Q: What is the target?

A: It is a cupin domain-containing protein from Alphaproteobacteria, annotated as an (S)-ureidoglycine aminohydrolase; the sequence may cover just one domain. The site combines a face of beta strands with neighbouring loops.

Q: The binder is a nanobody, numbered sequentially rather than by an antibody scheme.

The target sequence is: MQRFQIVNSVAGLDLGATNPKPTSVSGNQREAAKALFQSNDKALNIGIWDCSPGRFTADRAESSETCYILSGRVTLHDSDGRAQDLGAGDMMTLPKGWRGEWTIHEQTRKIYILHEDTDQSPMIMPLAARTDGSA

The starting nanobody is: QVQLVETGGGLVQPGGSLKLSCAASGSSISDLDTGWYRQAPGKQRELVATMIRGRPRISEDSVKGRFTISRDNAKNTVYLQMNSLKPEDTAVYYCNAWRRSLGVFPYWGQGTQVTVSS

Here is the predicted structure of the unmutated complex.
């Protein structure tokens, strides 16, 4: 029997121990996350994430990420130098293939929605070339 | 669903070497990014090394030139080679793994103790 799934009070949810952000480039950032939902084919992943102030690199090579900022303040930096500030109540999507950096200005919590879009359309590949735009 | 098991820890003299293994099951490590962390008594867990998109990186300056991360896709295992060990390397060493598409650290191993003492 399929039942609805509920996670109450996500803004205050205890995410457990923090760990170093592996892609941090300044601020000795620490992060925590809790996965809340994963689809059966594993292509859709939803969870909660916290991060301390600092700057880190990010790469969406194989998936898009939609984020809703629950609290805090961030700046997104595109690889071409454009920057955009975001705070509580803002939502953004980092499309598949996006590369850039995040500056976390104060302790920030977000809901994230990761979608690994698997193209099932026929693909015509030259014999010598074979990779689909992922690392 | 993904499980990680660390092995290779133990007691070793200063100047000695150990090779830690992190064996994955439930997914291929070629689809994963991985990291090695350590936690000494009374300290927070710190990042030691990463394997992101197949690229190794040593993240802790005090172990640069002494530690090396590598992987063997056929054995579904990532390794931490630790040379010239010092007493300050004493810690529980943990591996973790995540899919790049997931953007989180979904899986941790249980840890393996490394003790460096004369």
């Amino acid at each position: 029997m399929q039942r609805f799934q509920i996670v109450n009070s996500v803004a205050g949810l205890d995410l457990g121990a923090t760990n170093p952000k592996p892609t941090s480039v300044s601020g000795n950032q620490r992060e925590a996350a809790k996965a809340l939902f994963q689809s059966n084919d594993k292509a859709l992943n939803i969870g909660i994430w916290d991060c301390s102030p600092g700057r880190f690199t990010a790469d969406r090579a194989e998936s898009s990420e939609t984020c809703y900022i629950l609290s805090g303040r961030v700046t997104l930096h595109d690889s071409d130098g454009r920057a955009q500030d975001l705070g509580a109540g803002d939502m953004m999507t980092l499309p598949k293939g996006w590369r850039g950096e995040w500056t976390i200005h104060e302790q920030t919590r977000k809901i994230y929605i990761l979608h690994e879009d698997t193209d099932q359309s026929p693909m015509i590949m030259p014999l010598a070339a074979r990779t689909d735009g992922s690392a | 669903q993904v499980q990680l098991v660390e092995t290779g820890g133990g007691l070793v003299q200063p100047g000695g070497s150990l090779k830690l293994s992190c064996a994955a099951s439930g997914s291929s490590i070629s689809d994963l990014d991985t990291g090695w962390y350590r936690q000494a008594p009374g300290k927070q867990r710190e990042l030691v090394a990463t394997m992101i998109r197949g690229r190794p990186r040593i993240s802790e300056d005090s172990v640069k030139g002494r530690f090396t991360i590598s992987r063997d896709n056929a054995k579904n295992t990532v390794y931490l080679q630790m040379n010239s060990l010092k007493p300050e390397d004493t810690a529980v060493y943990y591996c973790n793994a995540w899919r790049r598409s997931l953007g989180v650290f979904p899986y941790w191993g249980q840890g393996t103790q490394v003790t460096v003492s004369s």

How does it sit on the site?

A: Its framework lies against target N19, P20 and R30, CDR2 reaches target D59, and CDR3 spans target P22, R60 to S63, and Y112, L114 and E116. All structures and binding effects here are computed rather than measured, and may be mistaken. Each design is compared with the running best, initially the starting nanobody.

Q: Summarise what I52K/R53Y/R99Y does to binding.

A: Predicted binding is greatly reduced, and the starting nanobody stays. In CDR2, binder I52 grazes target T23 and binder R53 forms a salt bridge with target D59; in CDR3, binder R99 pairs with target E116. The variant has no reliable modelled placement. Losing these charge pairs may matter, but no single replacement can be blamed.

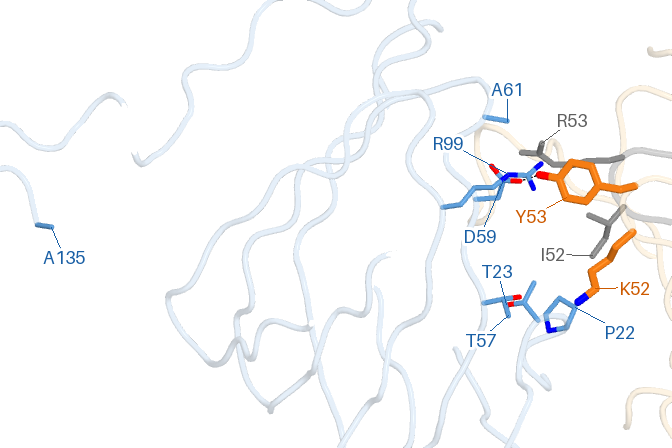
Binder R53Y and I52K are shown with target P22, T23, D59 and R99, with old side chains gray, new ones orange and target residues blue. Only one of the repeated predictions is pictured each time, with dashes for its possible hydrogen bonds; the discussion ignores those that don't recur across predictions.

Q: Does S101T make the binder stickier?

A: No, it is predicted to be about equally sticky, and is not kept. Binder S101, in CDR3, touches target E62 and makes backbone hydrogen bonds to target R60 and S63. Threonine, also small and polar, loses the R60 bond but keeps the one to S63 and rests against target E62, S63 and E116. Binder R55 also comes near the like-charged target R99. The changes may cancel.

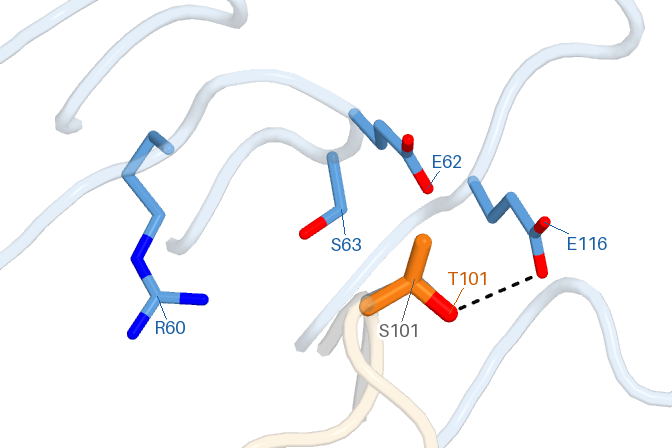
Binder S101T is shown with target R60, E62, S63 and E116.

Q: Does binding get worse or better with T50L/R53L/S101T?

A: Far worse, by prediction, so the running best stands. Binder T50, in CDR2, only brushes target P22, while R53 and S101 make the polar contacts already described. The variant cannot be placed with confidence. Since S101T alone is tolerated, suspicion falls on the leucines or on the combination.

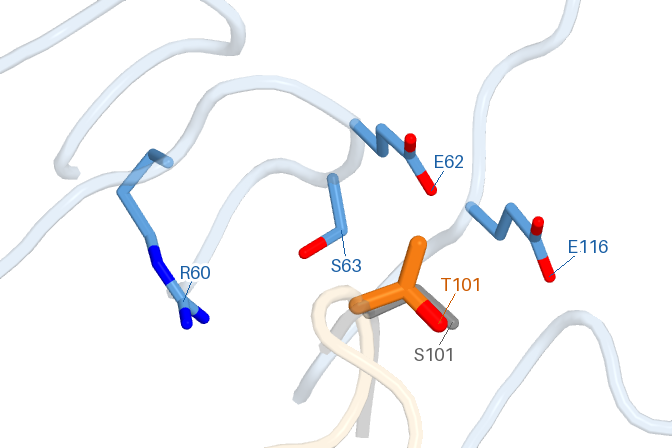
Binder S101T is shown beside target R60, E62, S63 and E116.

Q: What is the consequence of R100Y for binding?

A: Binding is predicted to be unaltered, and arginine stays. Binder R100, in CDR3, has only marginal contact with target R60 and E62, and so does tyrosine. Neither charge nor ring appears to find a partner.

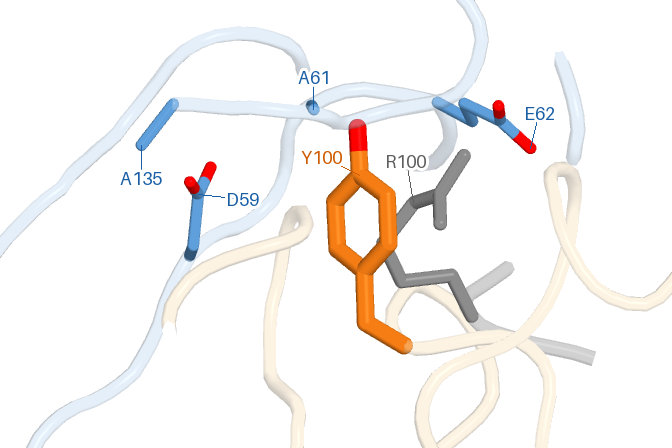
Binder R100Y is shown with target D59, A61 and E62.

Q: Is the binder stickier with R57S?

A: No, about equally sticky in the model, so it is set aside. Binder R57, in CDR2, skims target P22, and the shorter serine makes no lasting contact. There seems little to lose here.

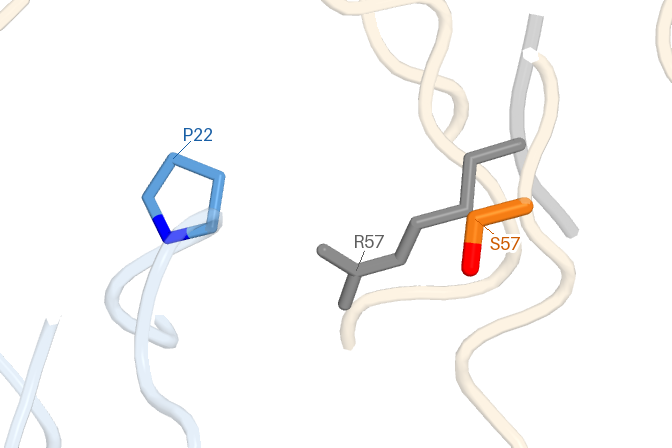
Binder R57S is shown with target P22.

Q: Is binding worse or better with R57I?

A: Neither, the prediction suggests, and arginine remains. Isoleucine also gives up the faint contact with target P22, so a hydrophobic side chain finds no more purchase than a polar one. Binder S101 loses its backbone hydrogen bond to target R60, at no evident cost.

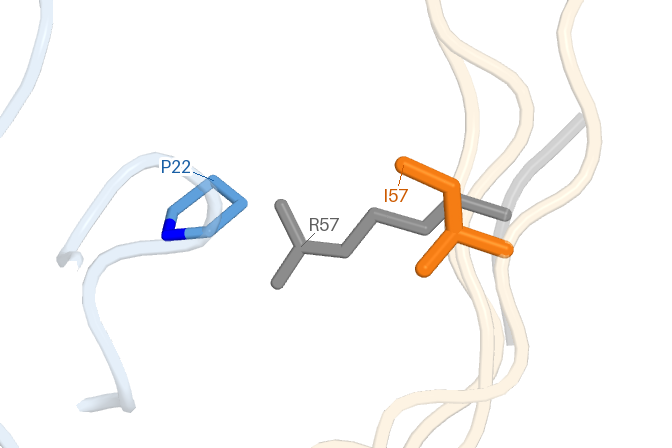
Binder R57I is shown with target P22.

Q: Summarise the effect of R53M.

A: Predicted binding is unaltered, and the running best holds. Binder R53 pairs with target D59 but also lies near the positive target R99. Neutral methionine hardly reaches D59, plausibly shedding an attraction and a repulsion together. Loss of this salt bridge alone is therefore unlikely to explain the large drops in the earlier designs that replace R53.

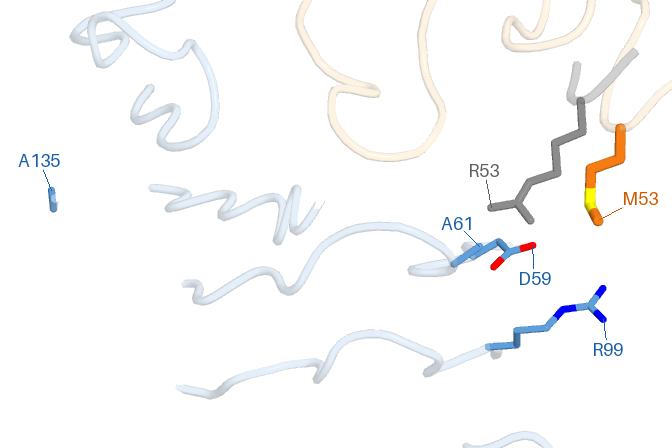
Binder R53M is shown with target D59, A61 and R99.

Q: Does L102K make it stickier?

A: No, it is expected to be about as sticky, and is not adopted. Binder L102, in CDR3, lies against target N45 and L114. Lysine leaves them to form a salt bridge with target E116, apparently an even trade of packing for charge pairing.

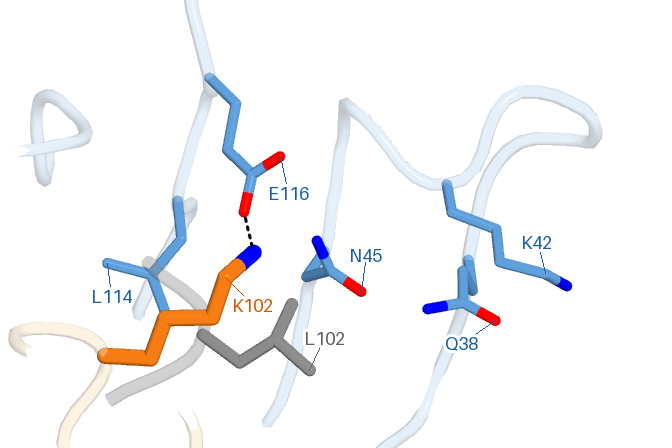
Binder L102K is shown with target N45, L114 and E116.

Q: Does F105L make binding worse or better?

A: Better, according to the prediction, and this becomes the running best. Binder F105, in CDR3, has no persistent contact with the target, whereas leucine settles against target A35. The smaller, more flexible hydrophobic side chain may fit the strand face where the ring does not.

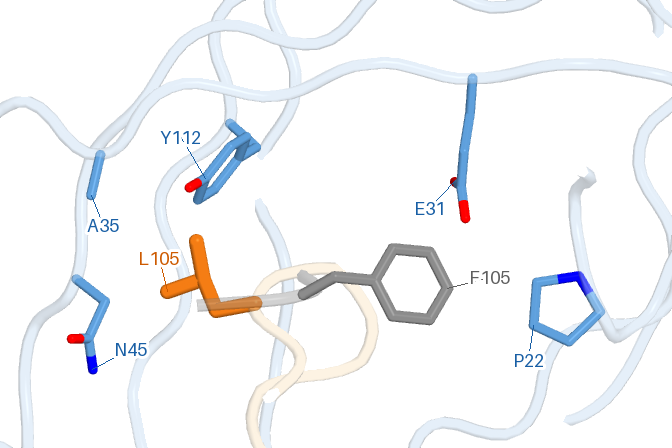
Binder F105L is shown with target A35, N45 and Y112.

Q: What does S101D do to binding?

A: It enhances predicted binding, and is carried forward with F105L. In the running best, binder S101 makes backbone hydrogen bonds to target R60 and S63 and also bonds to target E116. Aspartate gives up E116, keeps the R60 bond, and hydrogen-bonds to the target backbone at A61, E62 and S63, as well as to the S63 side chain. A short carboxylate is well suited to accepting bonds from a loop's backbone NH groups, which may outweigh the acidic surroundings.

Nearby, binder L102 gains contact with target L114, and binder L105 shifts from target A35 to N45.

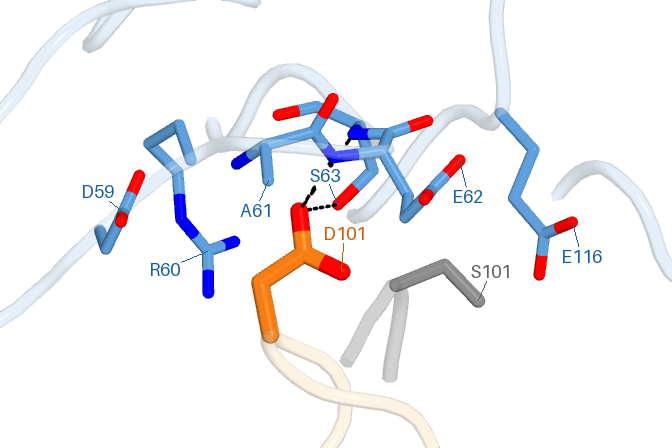
Binder S101D is shown with target R60, A61, E62, S63 and E116.

Q: Does L102R/G103D/V104F make the binder stickier?

A: Yes, it is predicted to be stickier, and all three CDR3 replacements join the running best. Binder R102 keeps leucine's contact with target L114 and adds a salt bridge to target E116. Binder G103 has no steady contact, but aspartate pairs with target K21, touches target P22 and hydrogen-bonds to target T23, despite the negative target E31 nearby.

Binder F104 retains valine's contacts with target A33, W49 and Y112 and extends to L114, as a larger ring on a hydrophobic patch might. Binder L105 moves from target N45 to Y112. Any of these changes could help, so the credit belongs to the set.

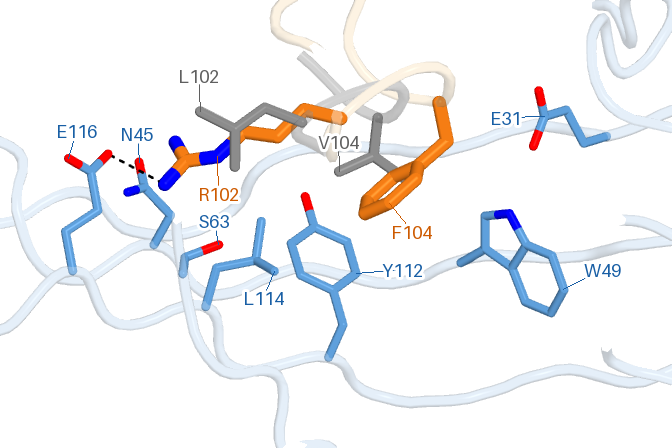
Binder V104F and L102R are shown with target W49, Y112, L114 and E116.

Q: Is binding worse or better with R100K?

A: Most likely neither, in the model, so arginine stays. Binder R100 now grazes target D59 and A61, and lysine grazes only D59. Neither positive side chain forms a salt bridge with it.

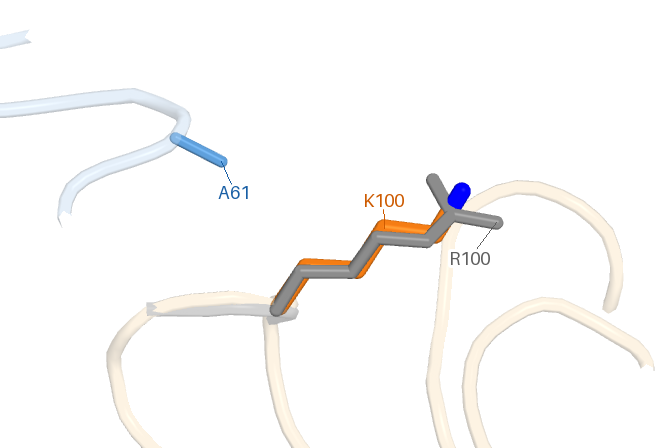
Binder R100K is shown with target A61.

Q: Summarise the binding consequence of D101E.

A: Predicted binding is reduced, and aspartate is retained. Binder E101 still hydrogen-bonds to the target backbone at A61 and E62 and to the S63 side chain. It loses aspartate's backbone bond to target R60 and its bond to the S63 backbone, and its charge now lies near target D59 instead of E62. The extra methylene probably makes it too long to nest as well in this loop.

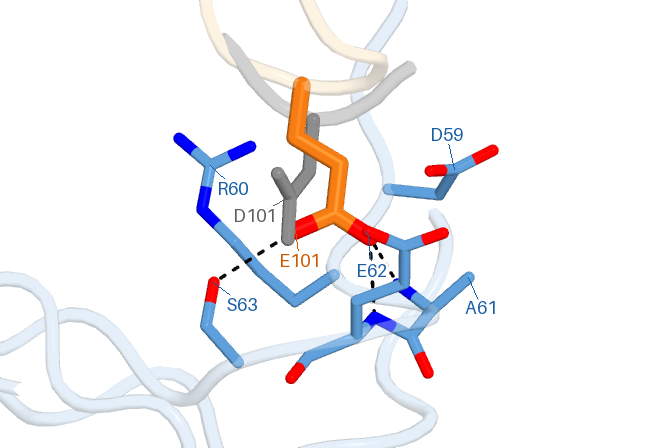
Binder D101E is shown with target D59, R60, A61, E62 and S63.

Q: Does D101Y make it stickier?

A: No, it is predicted to be less sticky, and aspartate stays. Tyrosine lies against target R60, E62, S63 and E116 and hydrogen-bonds to E116, but loses aspartate's bonds to the loop. Binder R99 also loses its salt bridges to target E62 and E116, and binder D103 its contact with target P22. The bulky ring seems to unsettle its CDR3 neighbours.

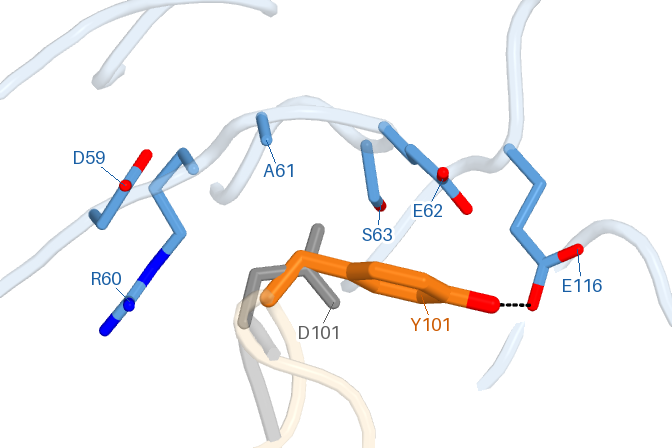
Binder D101Y is shown with target R60, E62, S63 and E116.

Q: On the current running best, does R100Y make binding worse or better?

A: Neither is expected, and it is not kept. Like arginine, tyrosine only brushes target D59 and A61, adding a faint touch on target E62. The position still looks peripheral, even with its neighbours changed.

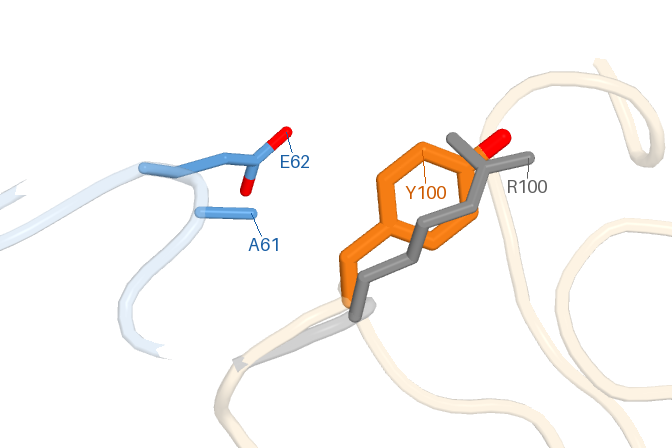
Binder R100Y is shown with target A61 and E62.

Q: What is the effect of D103E on binding?

A: Predicted binding is unaltered, so aspartate remains. Binder E103 keeps the salt bridge to target K21, the contact with target P22 and the proximity to target E31. It rests against target T23 instead of hydrogen-bonding to it. The flexible lysine can presumably meet an acid of either length.

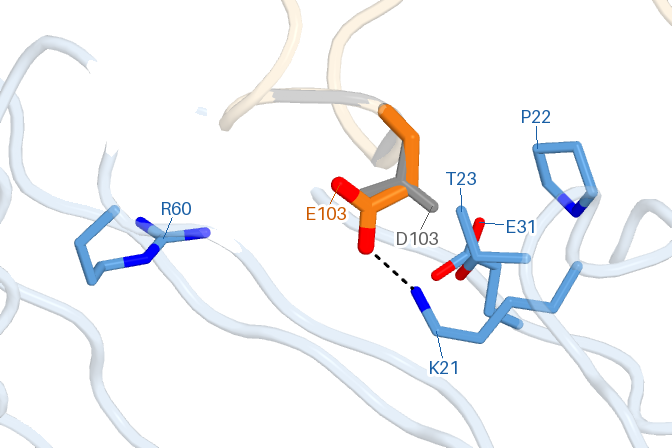
Binder D103E is shown with target K21, P22, T23 and E31.

Q: Which design is best overall?

A: The one carrying S101D/L102R/G103D/V104F/F105L, all in CDR3. Its predicted binding is far better than the starting nanobody's, and its interface is modelled with confidence.

Its sequence is: QVQLVETGGGLVQPGGSLKLSCAASGSSISDLDTGWYRQAPGKQRELVATMIRGRPRISEDSVKGRFTISRDNAKNTVYLQMNSLKPEDTAVYYCNAWRRDRDFLPYWGQGTQVTVSS

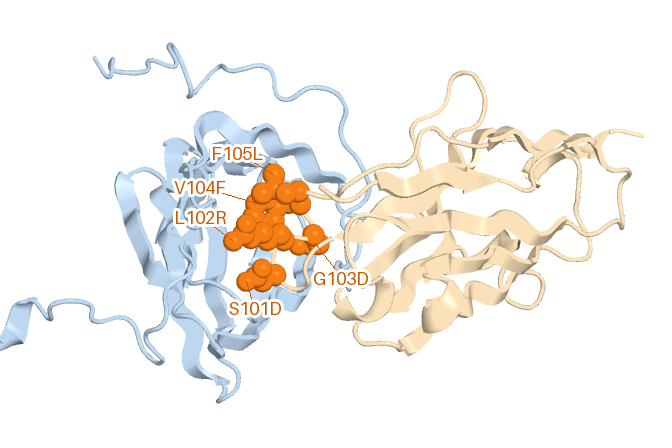
The final complex is shown with the target pale blue, the binder pale orange and the side chains that differ from the start as orange spheres.

Q: What does this target want from a binder?

A: The predictions favor a CDR3 that grips the loops with polar groups and covers the strands with hydrophobic ones. The clearest preferences are aspartate at binder 101, bonding to the target loop from R60 to S63, and leucine over phenylalanine at binder 105. Supported as a set are arginine at binder 102 for target L114 and E116, an acid of either length at binder 103 for target K21, and phenylalanine at binder 104 for target A33, W49, Y112 and L114.

Binder R99 pairs with target E62 and E116, while binder Y37, Q44, R45, L47, W98 and W108 hold target N19, P20, P22 and R30; none of these is tested alone. The single replacements at binder 53, 57 and 100 make little predicted difference. The predictions argue against longer or bulkier side chains in place of binder D101, and against the combinations I52K/R53Y/R99Y and T50L/R53L/S101T.